Student: This site mixes greasy patches with acidic and basic side chains. How can a binder cover the grease while accommodating the charges around it? The target is an HPt domain-containing protein from Desulfosarcina, possibly just one domain of it.

Target sequence: MNFQELAEELGLEEEDYRELIELFMETGQADLSQLKTALDAGDAETVSRRAHTLCGSSGNMRLMKLHETAKRIELAADDGRLDNLSDDLNALEEGFANIARSLQG

Starting minibinder, 90 residues: MSEEEREEIRRRLERYEDILEDLLEQLRELKEEEDEDDEEQIKILVLYAILLFIRYKKLAEYLKEENGEDEVDDSYIERLRREFEEVLES

In silico complex, binder last:
């Protein structure tokens, strides 16, 4: 991923975006972990709440693949539909892994 | 500094102002919802706003130093700063 391009989209320098994305990763990885646990437990309300948080935060970071994936999970969980989310969960996990690799350099 | 360079700097300052206005509106909406789950999004919004205020200040000071204090009217950005502070303290 290209942190310089994302920073420019936000009106920031790359060093600013790196500070923001580190905060996002810290809080977002916790949200993803809680989402996974809630999904395993069949707890649609918690899945929806964790997905809502990821959706808002990732949108502000212009991480649009994560944003759209979190939105799909949130909407499905709001409807009580948890049985077809494994591909979306894998997409979230891969997205976070990609960001972590980019931060290492 | 050429007039073209000054206009580019003014456009960047205006862009910062526009982004901050949008963030302020988002912050107001999140604070009105009073949803505990939005705390993390609020932290990201606040850091983003702080970084924009820092960049605005540096760029505005550069323009003033090169071309005079009257090149930038700080009243609008200071109003935005006060509004952010008021929402966060509410």
């Amino acid at each position: 991923m290209n942190f310089q391009e994302l920073a420019e989209e936000l009106g920031l320098e790359e060093e600013d975006y790196r500070e923001l994305i580190e905060l996002f990763m810290e809080t977002g990885q916790a949200d993803l972990s809680q989402l996974k646990t809630a999904l395993d437990a069949g707890d649609a309300e918690t899945v929806s709440r964790r997905a809502h948080t990821l959706c808002g935060s990732s949108g502000n970071m212009r991480l649009m693949k994560l944003h759209e994936t979190a939105k799909r999970i949130e909407l499905a969980a709001d409807d009580g539909r948890l049985d077809n989310l494994s591909d979306d969960l894998n997409a979230l996990e891969e997205g976070f892994a990609n960001i972590a690799r980019s931060l290492q350099g | 500094m050429s007039e073209e360079e000054r206009e580019e700097i003014r456009r960047r300052l205006e862009r910062y102002e526009d982004i901050l206005e949008d963030l302020l509106e988002q912050l107001r909406e999140l604070k009105e919802e009073e949803d505990e789950d939005d705390e993390e999004q609020i932290k990201i919004l606040v850091l983003y706003a702080i970084l924009l205020f820092i960049r605005y200040k540096k760029l505005a000071e550069y323009l003033k130093e090169e071309n005079g204090e009257d090149e930038v009217d700080d009243s609008y950005i200071e109003r935005l700063r006060r509004e952010f502070e008021e929402v966060l303290e509410s």

Tutor: Binder helix 2 lies across target L12, L20, L23 and F24, between acidic E15 and D16 at one end and basic R49 and R50 at the other. All structures and binding changes here are computed predictions, not observations. Each step makes swaps in the parent, the best binder so far, which stays until a variant beats it.

Student: Would you keep D37V+L51R or drop it?

Tutor: Drop it; predicted binding suffers badly. In helix 2, V37 gives up the aspartate's salt bridges to target R49 and R50. R51 gains bridges to target D16 and E19 but leaves target L20, and binder L47 loses target L23. The new charge pairs may not repay the lost greasy contact, though either swap could be responsible.

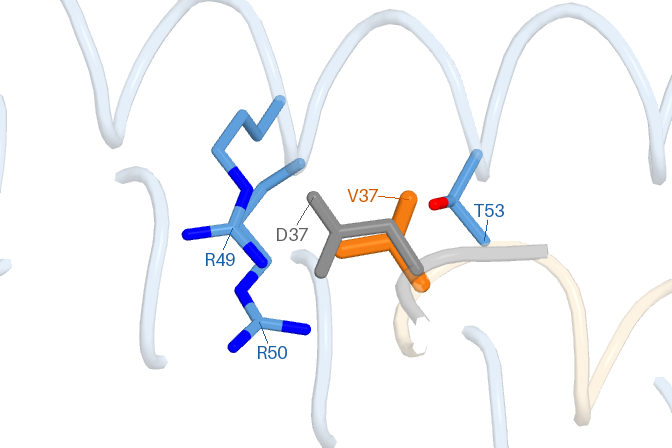
D37V beside target R49, R50 and T53, with the old side chain gray, the new one orange and target residues blue. These views use one predicted model apiece and draw its polar contacts as dashes; the description keeps to bonds found in a majority of the models.

Student: Does Y48F+R55F help or hurt?

Tutor: It hurts the prediction severely, and no reliable bound arrangement emerges. Both sit in helix 2, where the parent's Y48 hydrogen-bonds to the backbone of target L10 and R55 pairs with target E15 and D16. Phenylalanine can do neither job.

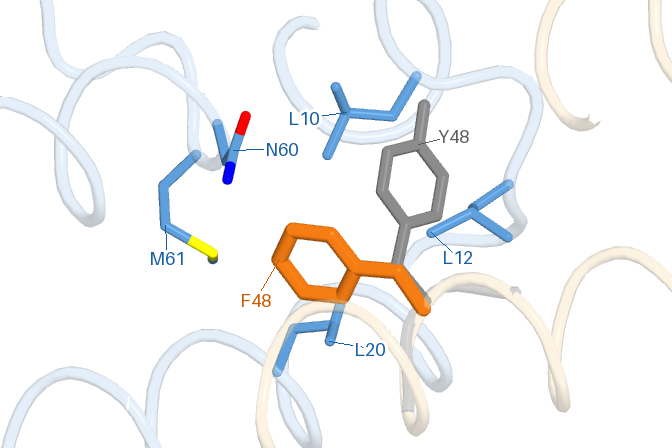
Y48F laid onto the parent's pose, near target L10, L12 and L20.

Student: What is the net effect of E40N+R55Q?

Tutor: No net effect is predicted. N40, in helix 2, replaces a like-charge encounter with target D31 by a hydrogen bond, while Q55 loses the salt bridges to target E15 and D16. A gain may cancel a loss, or neither may matter much.

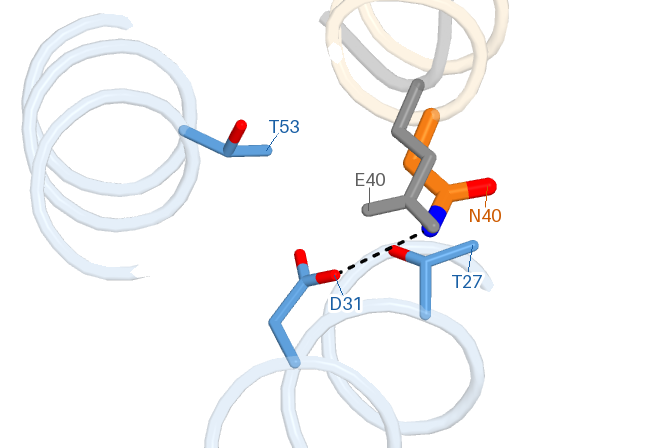
E40N near target T27, D31 and T53.

Student: What does E40S+I44V do to affinity?

Tutor: It leaves predicted affinity about where it was. S40 also hydrogen-bonds to target D31. Along the same helix, I44 rested against target L23 and F24; the smaller valine meets L20 and L23 instead. It is still branched and nonpolar, which may explain the tolerance.

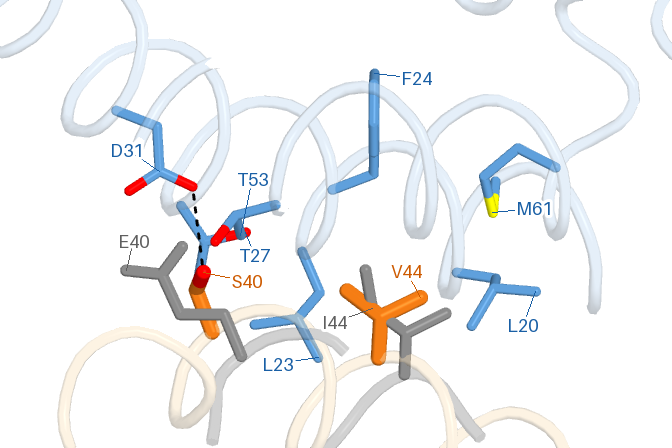
I44V and E40S with target L20, L23, F24, T27 and D31.

Student: Does L47M+Y48W bind more tightly than the parent?

Tutor: No, far less tightly in the model. M47 keeps the leucine's partners, target E19, L20 and L23. W48 reaches target N60 but loses both target L12 and the hydrogen bond to target L10. That makes position 48 the likelier cause.

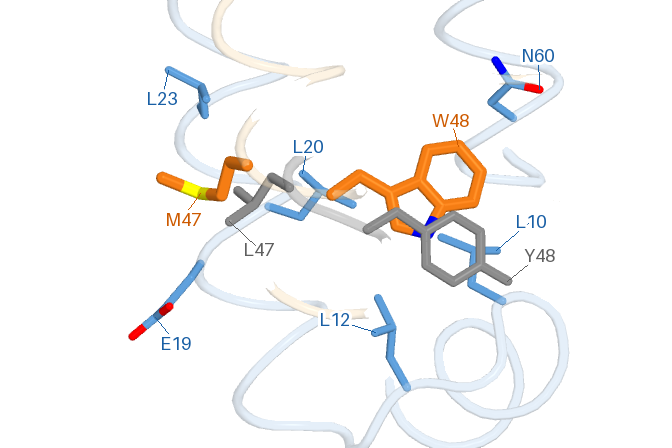
Y48W and L47M with target L10, L12, E19, L20, L23 and N60.

Student: Is Q41R+Y48R likely to make the binder stickier?

Tutor: No, it is predicted to be much less sticky, with no dependable placement on the target. Q41, in helix 2, lay against target G56, and Y48 among target L10, L12 and L20. Burying arginine's charge among leucines is probably costly, although R41 may contribute.

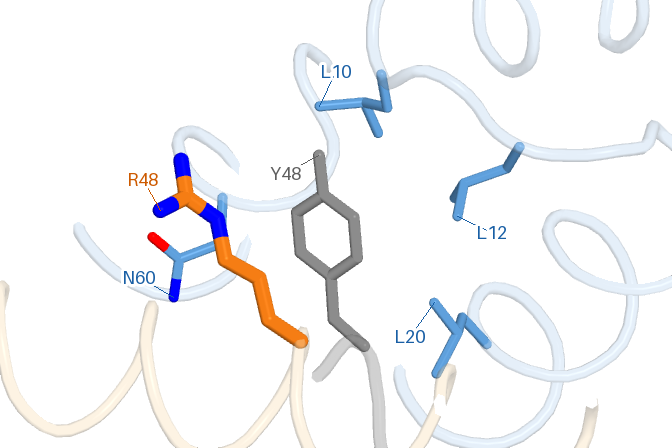
Y48R near target L10, L12, L20 and N60.

Student: Should we keep or drop D38N+E40S?

Tutor: Keep it; predicted binding improves, so this becomes the parent. N38, early in helix 2, loses the aspartate's hydrogen bond to target H52. S40 stays against target T27 without placing a negative charge near target D31, and binder L45 gains target N60. Relieved repulsion is plausible, but E40S brought no net gain alongside I44V, so the credit stays with the pair.

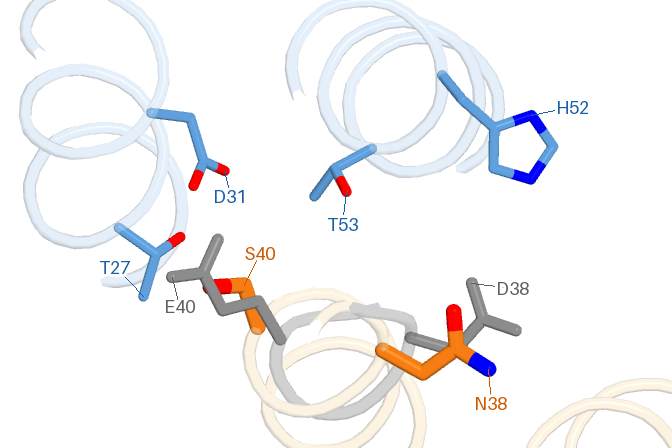
E40S and D38N near target T27, D31, H52 and T53.

Student: Is R15K+K43Y a help or a hindrance?

Tutor: A hindrance to predicted binding. R15, in helix 1, hydrogen-bonded to the backbone of target E8 and E9, whereas K15 finds no lasting partner. Position 43, in helix 2, only grazes target L23 either way. Arginine's longer reach and multiple donors probably matter here, beyond its charge.

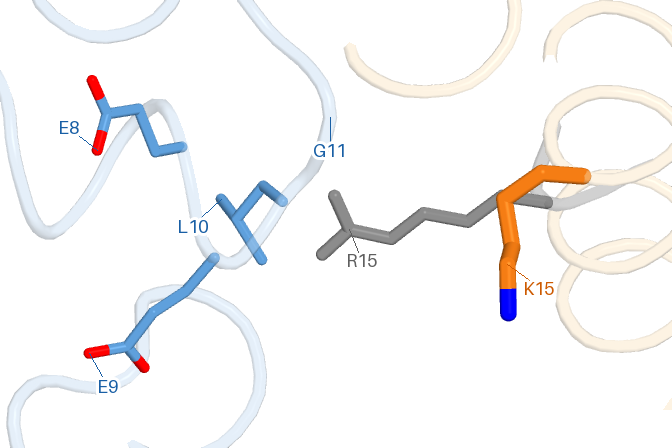
R15K beside target E8, E9, L10 and G11.

Student: What do we get overall from I44N+L51N?

Tutor: A large predicted loss, with no trustworthy complex. The parent's I44 covers target L20, L23 and F24, and its L51 lies against target D16. Asparagine's amide would give up water for little return on that greasy patch, though the change at 51 may also hurt.

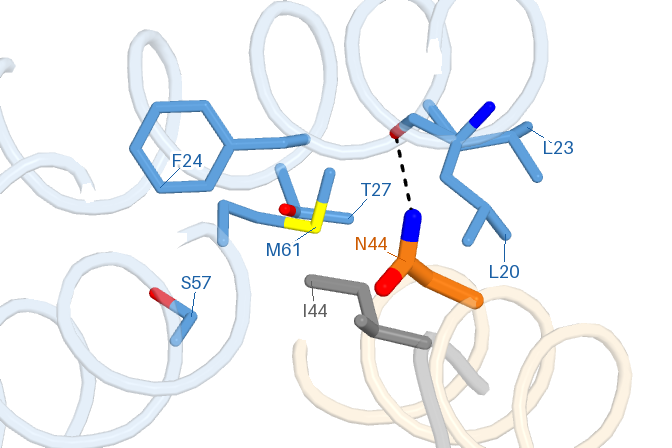
I44N near target L20, L23, F24 and M61.

Student: How does D37V+Q41H affect affinity?

Tutor: It raises predicted affinity, giving a new parent. V37 trades salt bridges for nonpolar contact with target R49 and R50, keeping the backbone hydrogen bond to target T53. Where glutamine simply touched target G56, H41 adds contact with S57 and hydrogen bonds to target N60 and the G56 backbone. Binder I44 also reaches target M61. Neither swap is isolated, but valine's success in this company points toward L51R as the first step's problem.

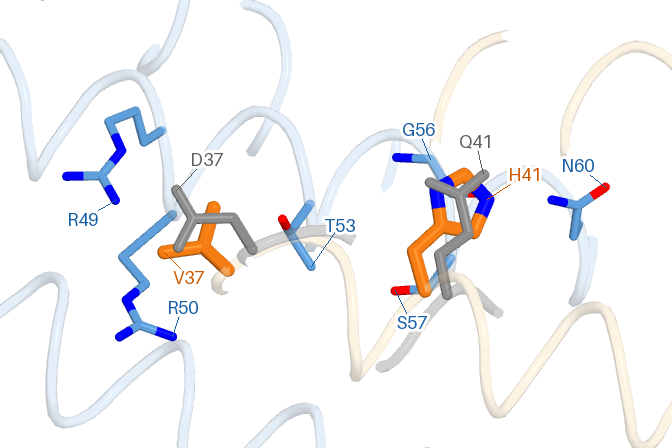
D37V and Q41H with target R49, R50, T53, G56, S57 and N60.

Student: Does Y62K+D70A tighten binding?

Tutor: No, it is predicted to bind about as tightly. Binder position 62 lies late in helix 2 and 70 in a loop, and neither holds a steady contact with the target before or after.

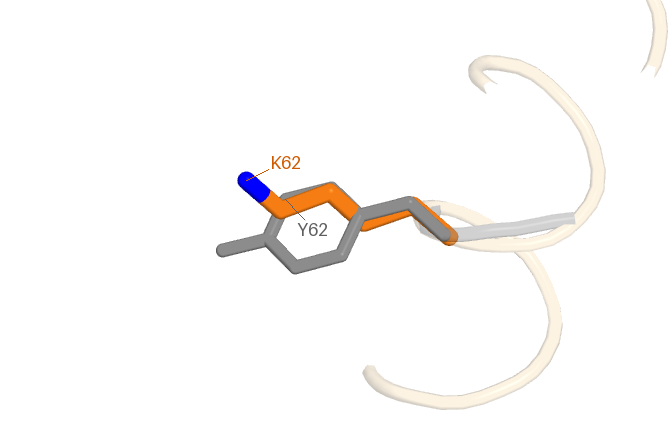
Y62K, with no target residue close enough to draw.

Student: Would L45Q+Y48F be stickier?

Tutor: No, much less sticky, by prediction. Binder position 45 only brushes target N60 as either residue. F48, lacking the hydroxyl, loses the bond to target L10's backbone, along with contact to target L12. The binder shifts, and its V37 loses target R49 and T53. The hydroxyl may help hold the helix in register, though L45Q isn't cleared.

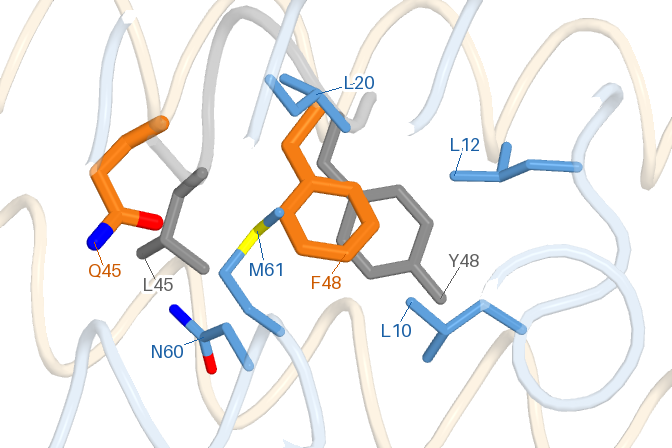
Y48F and L45Q near target L10, L12, L20 and N60.

Student: Is D35N+L52I one to keep?

Tutor: It makes little predicted difference, so the parent stays. N35, in a loop, still touches target R49 but no longer forms a salt bridge. I52, in helix 2, covers target L12 as leucine did. That bridge seems dispensable, and a similar aliphatic side chain seems adequate at 52.

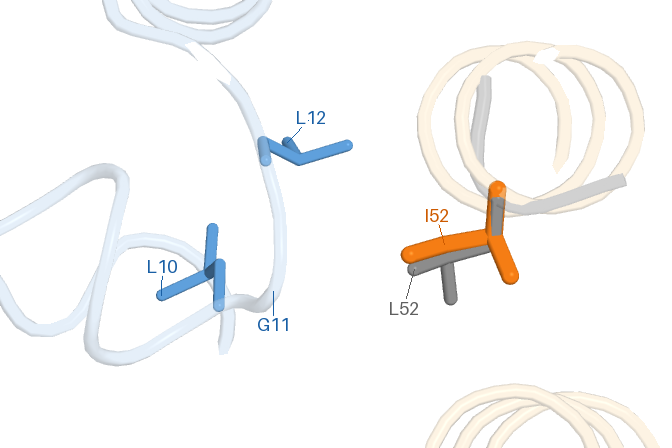
L52I beside target L10, G11 and L12.

Student: Does Y16H+N38P help or hurt?

Tutor: Neither, in the model. In helix 1, H16 hydrogen-bonds to the backbone of target G11, which tyrosine leaned against. P38 settles against target T53, which asparagine hardly reached. Binder V37 loses its contacts, while binder E33 and E36 engage target H52 and R50, perhaps compensating.

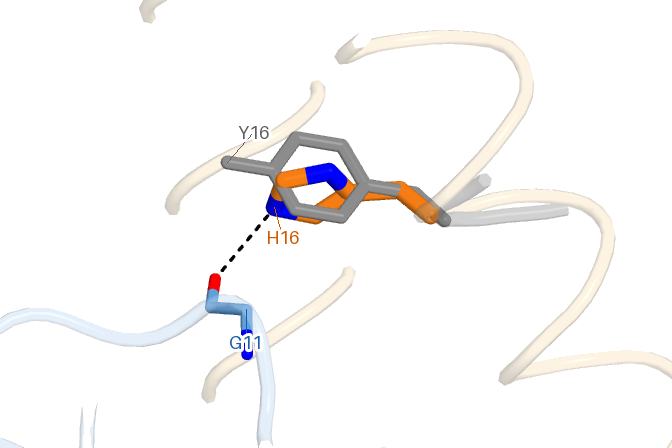
Y16H beside target G11.

Student: What is the net result of L47K+L52F?

Tutor: A large net loss in predicted binding. K47 gains a salt bridge to target E19 but lets go of target L20. The bulkier F52 touches target L10 as well as L12. The binder moves, pulling its V37 off target R49 and T53. Charge beside the greasy patch, or crowding at 52, could explain it.

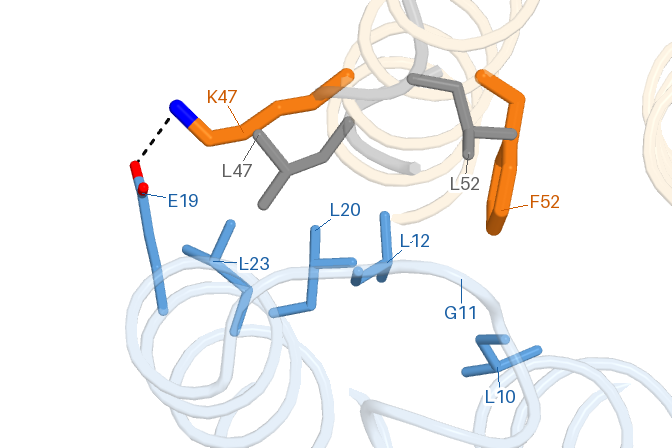
L47K and L52F with target L10, L12, E19, L20 and L23.

Student: And what does I44F+L52H do to affinity?

Tutor: It sharply reduces predicted affinity. F44 adds target S57 and N60 to the isoleucine's partners, and binder H52 adds a hydrogen bond to target L10's backbone. Yet the binder shifts, loosening R15 and V37 from their target partners. The rings may prop the helix out of position, so extra contacts needn't mean a better fit.

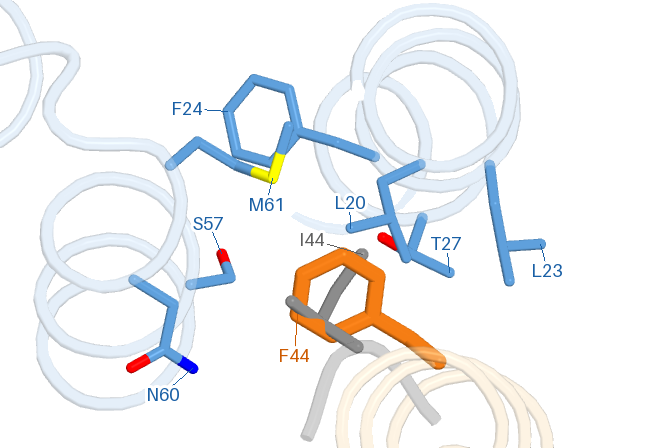
I44F with target L20, L23, F24, S57, N60 and M61.

Student: Is N38I+Y48K a tighter binder than the parent?

Tutor: No, it is predicted to be weaker. I38, like asparagine, only skims target H52 and T53. K48 still touches target L10 and L20, but hydrogen-bonds to target N60 instead of L10 and abandons target L12. Those bonds apparently don't replace what tyrosine supplies.

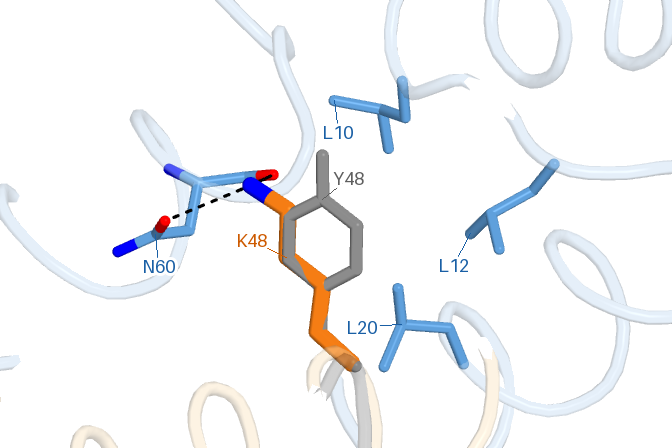
Y48K with target L10, L12, L20 and N60.

Student: Is Y48W+R55H likely to be stickier?

Tutor: No, predicted stickiness is about unchanged. H55 replaces the salt bridges with a hydrogen bond to target D16. This time W48 keeps both target L12 and the bond to L10's backbone, which its ring NH can donate. Those contacts may matter more than which ring makes them, though it is unclear why tryptophan sat differently alongside L47M.

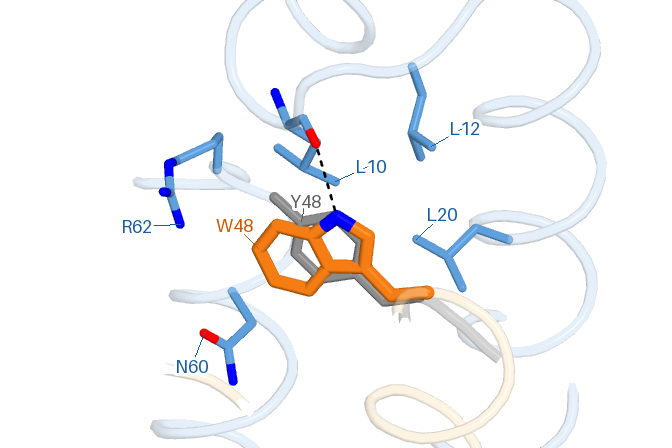
Y48W with target L10, L12, L20 and N60.

Student: Which design comes out best overall?

Tutor: The one carrying D37V+D38N+E40S+Q41H, predicted to bind better than the start, with a confidently modelled interface.

Final sequence: MSEEEREEIRRRLERYEDILEDLLEQLRELKEEEDEVNESHIKILVLYAILLFIRYKKLAEYLKEENGEDEVDDSYIERLRREFEEVLES

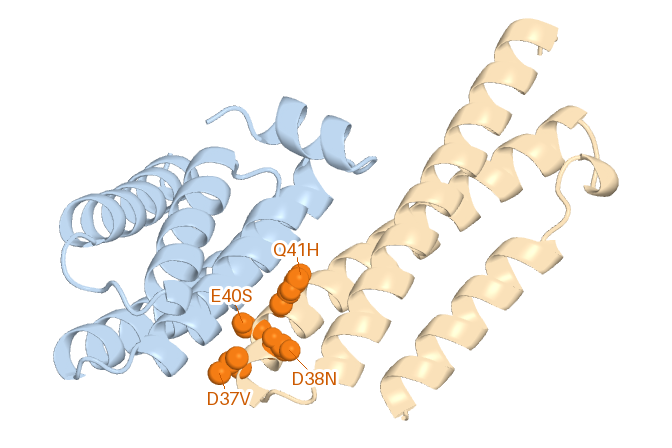
The final complex, with the target pale blue, the binder pale orange and side chains that differ from the start as orange spheres.

Student: So what does this target want from a binder?

Tutor: The predictions favor an aliphatic stripe along helix 2, with binder I44 and L47 over the target's L20 and L23 patch, and L51 and L52 over target L12. Position 48 suits an aromatic side chain that donates a hydrogen bond to target L10's backbone; every variant that lost that bond fared worse.

Around this core, they favor arginine at 15 for the backbone of target E8 and E9, a small neutral residue at 40 near target D31 together with N38, and histidine at 41 for target G56 and N60 together with V37. Salt bridges from binder positions 35, 37 and 55 appear negotiable.

Because the swaps came in pairs, individual blame is inferred. Still, the predictions argue against charged or small polar residues at 44, 47, 48 and 51, and against rings at 44 and 52, even when they add contacts.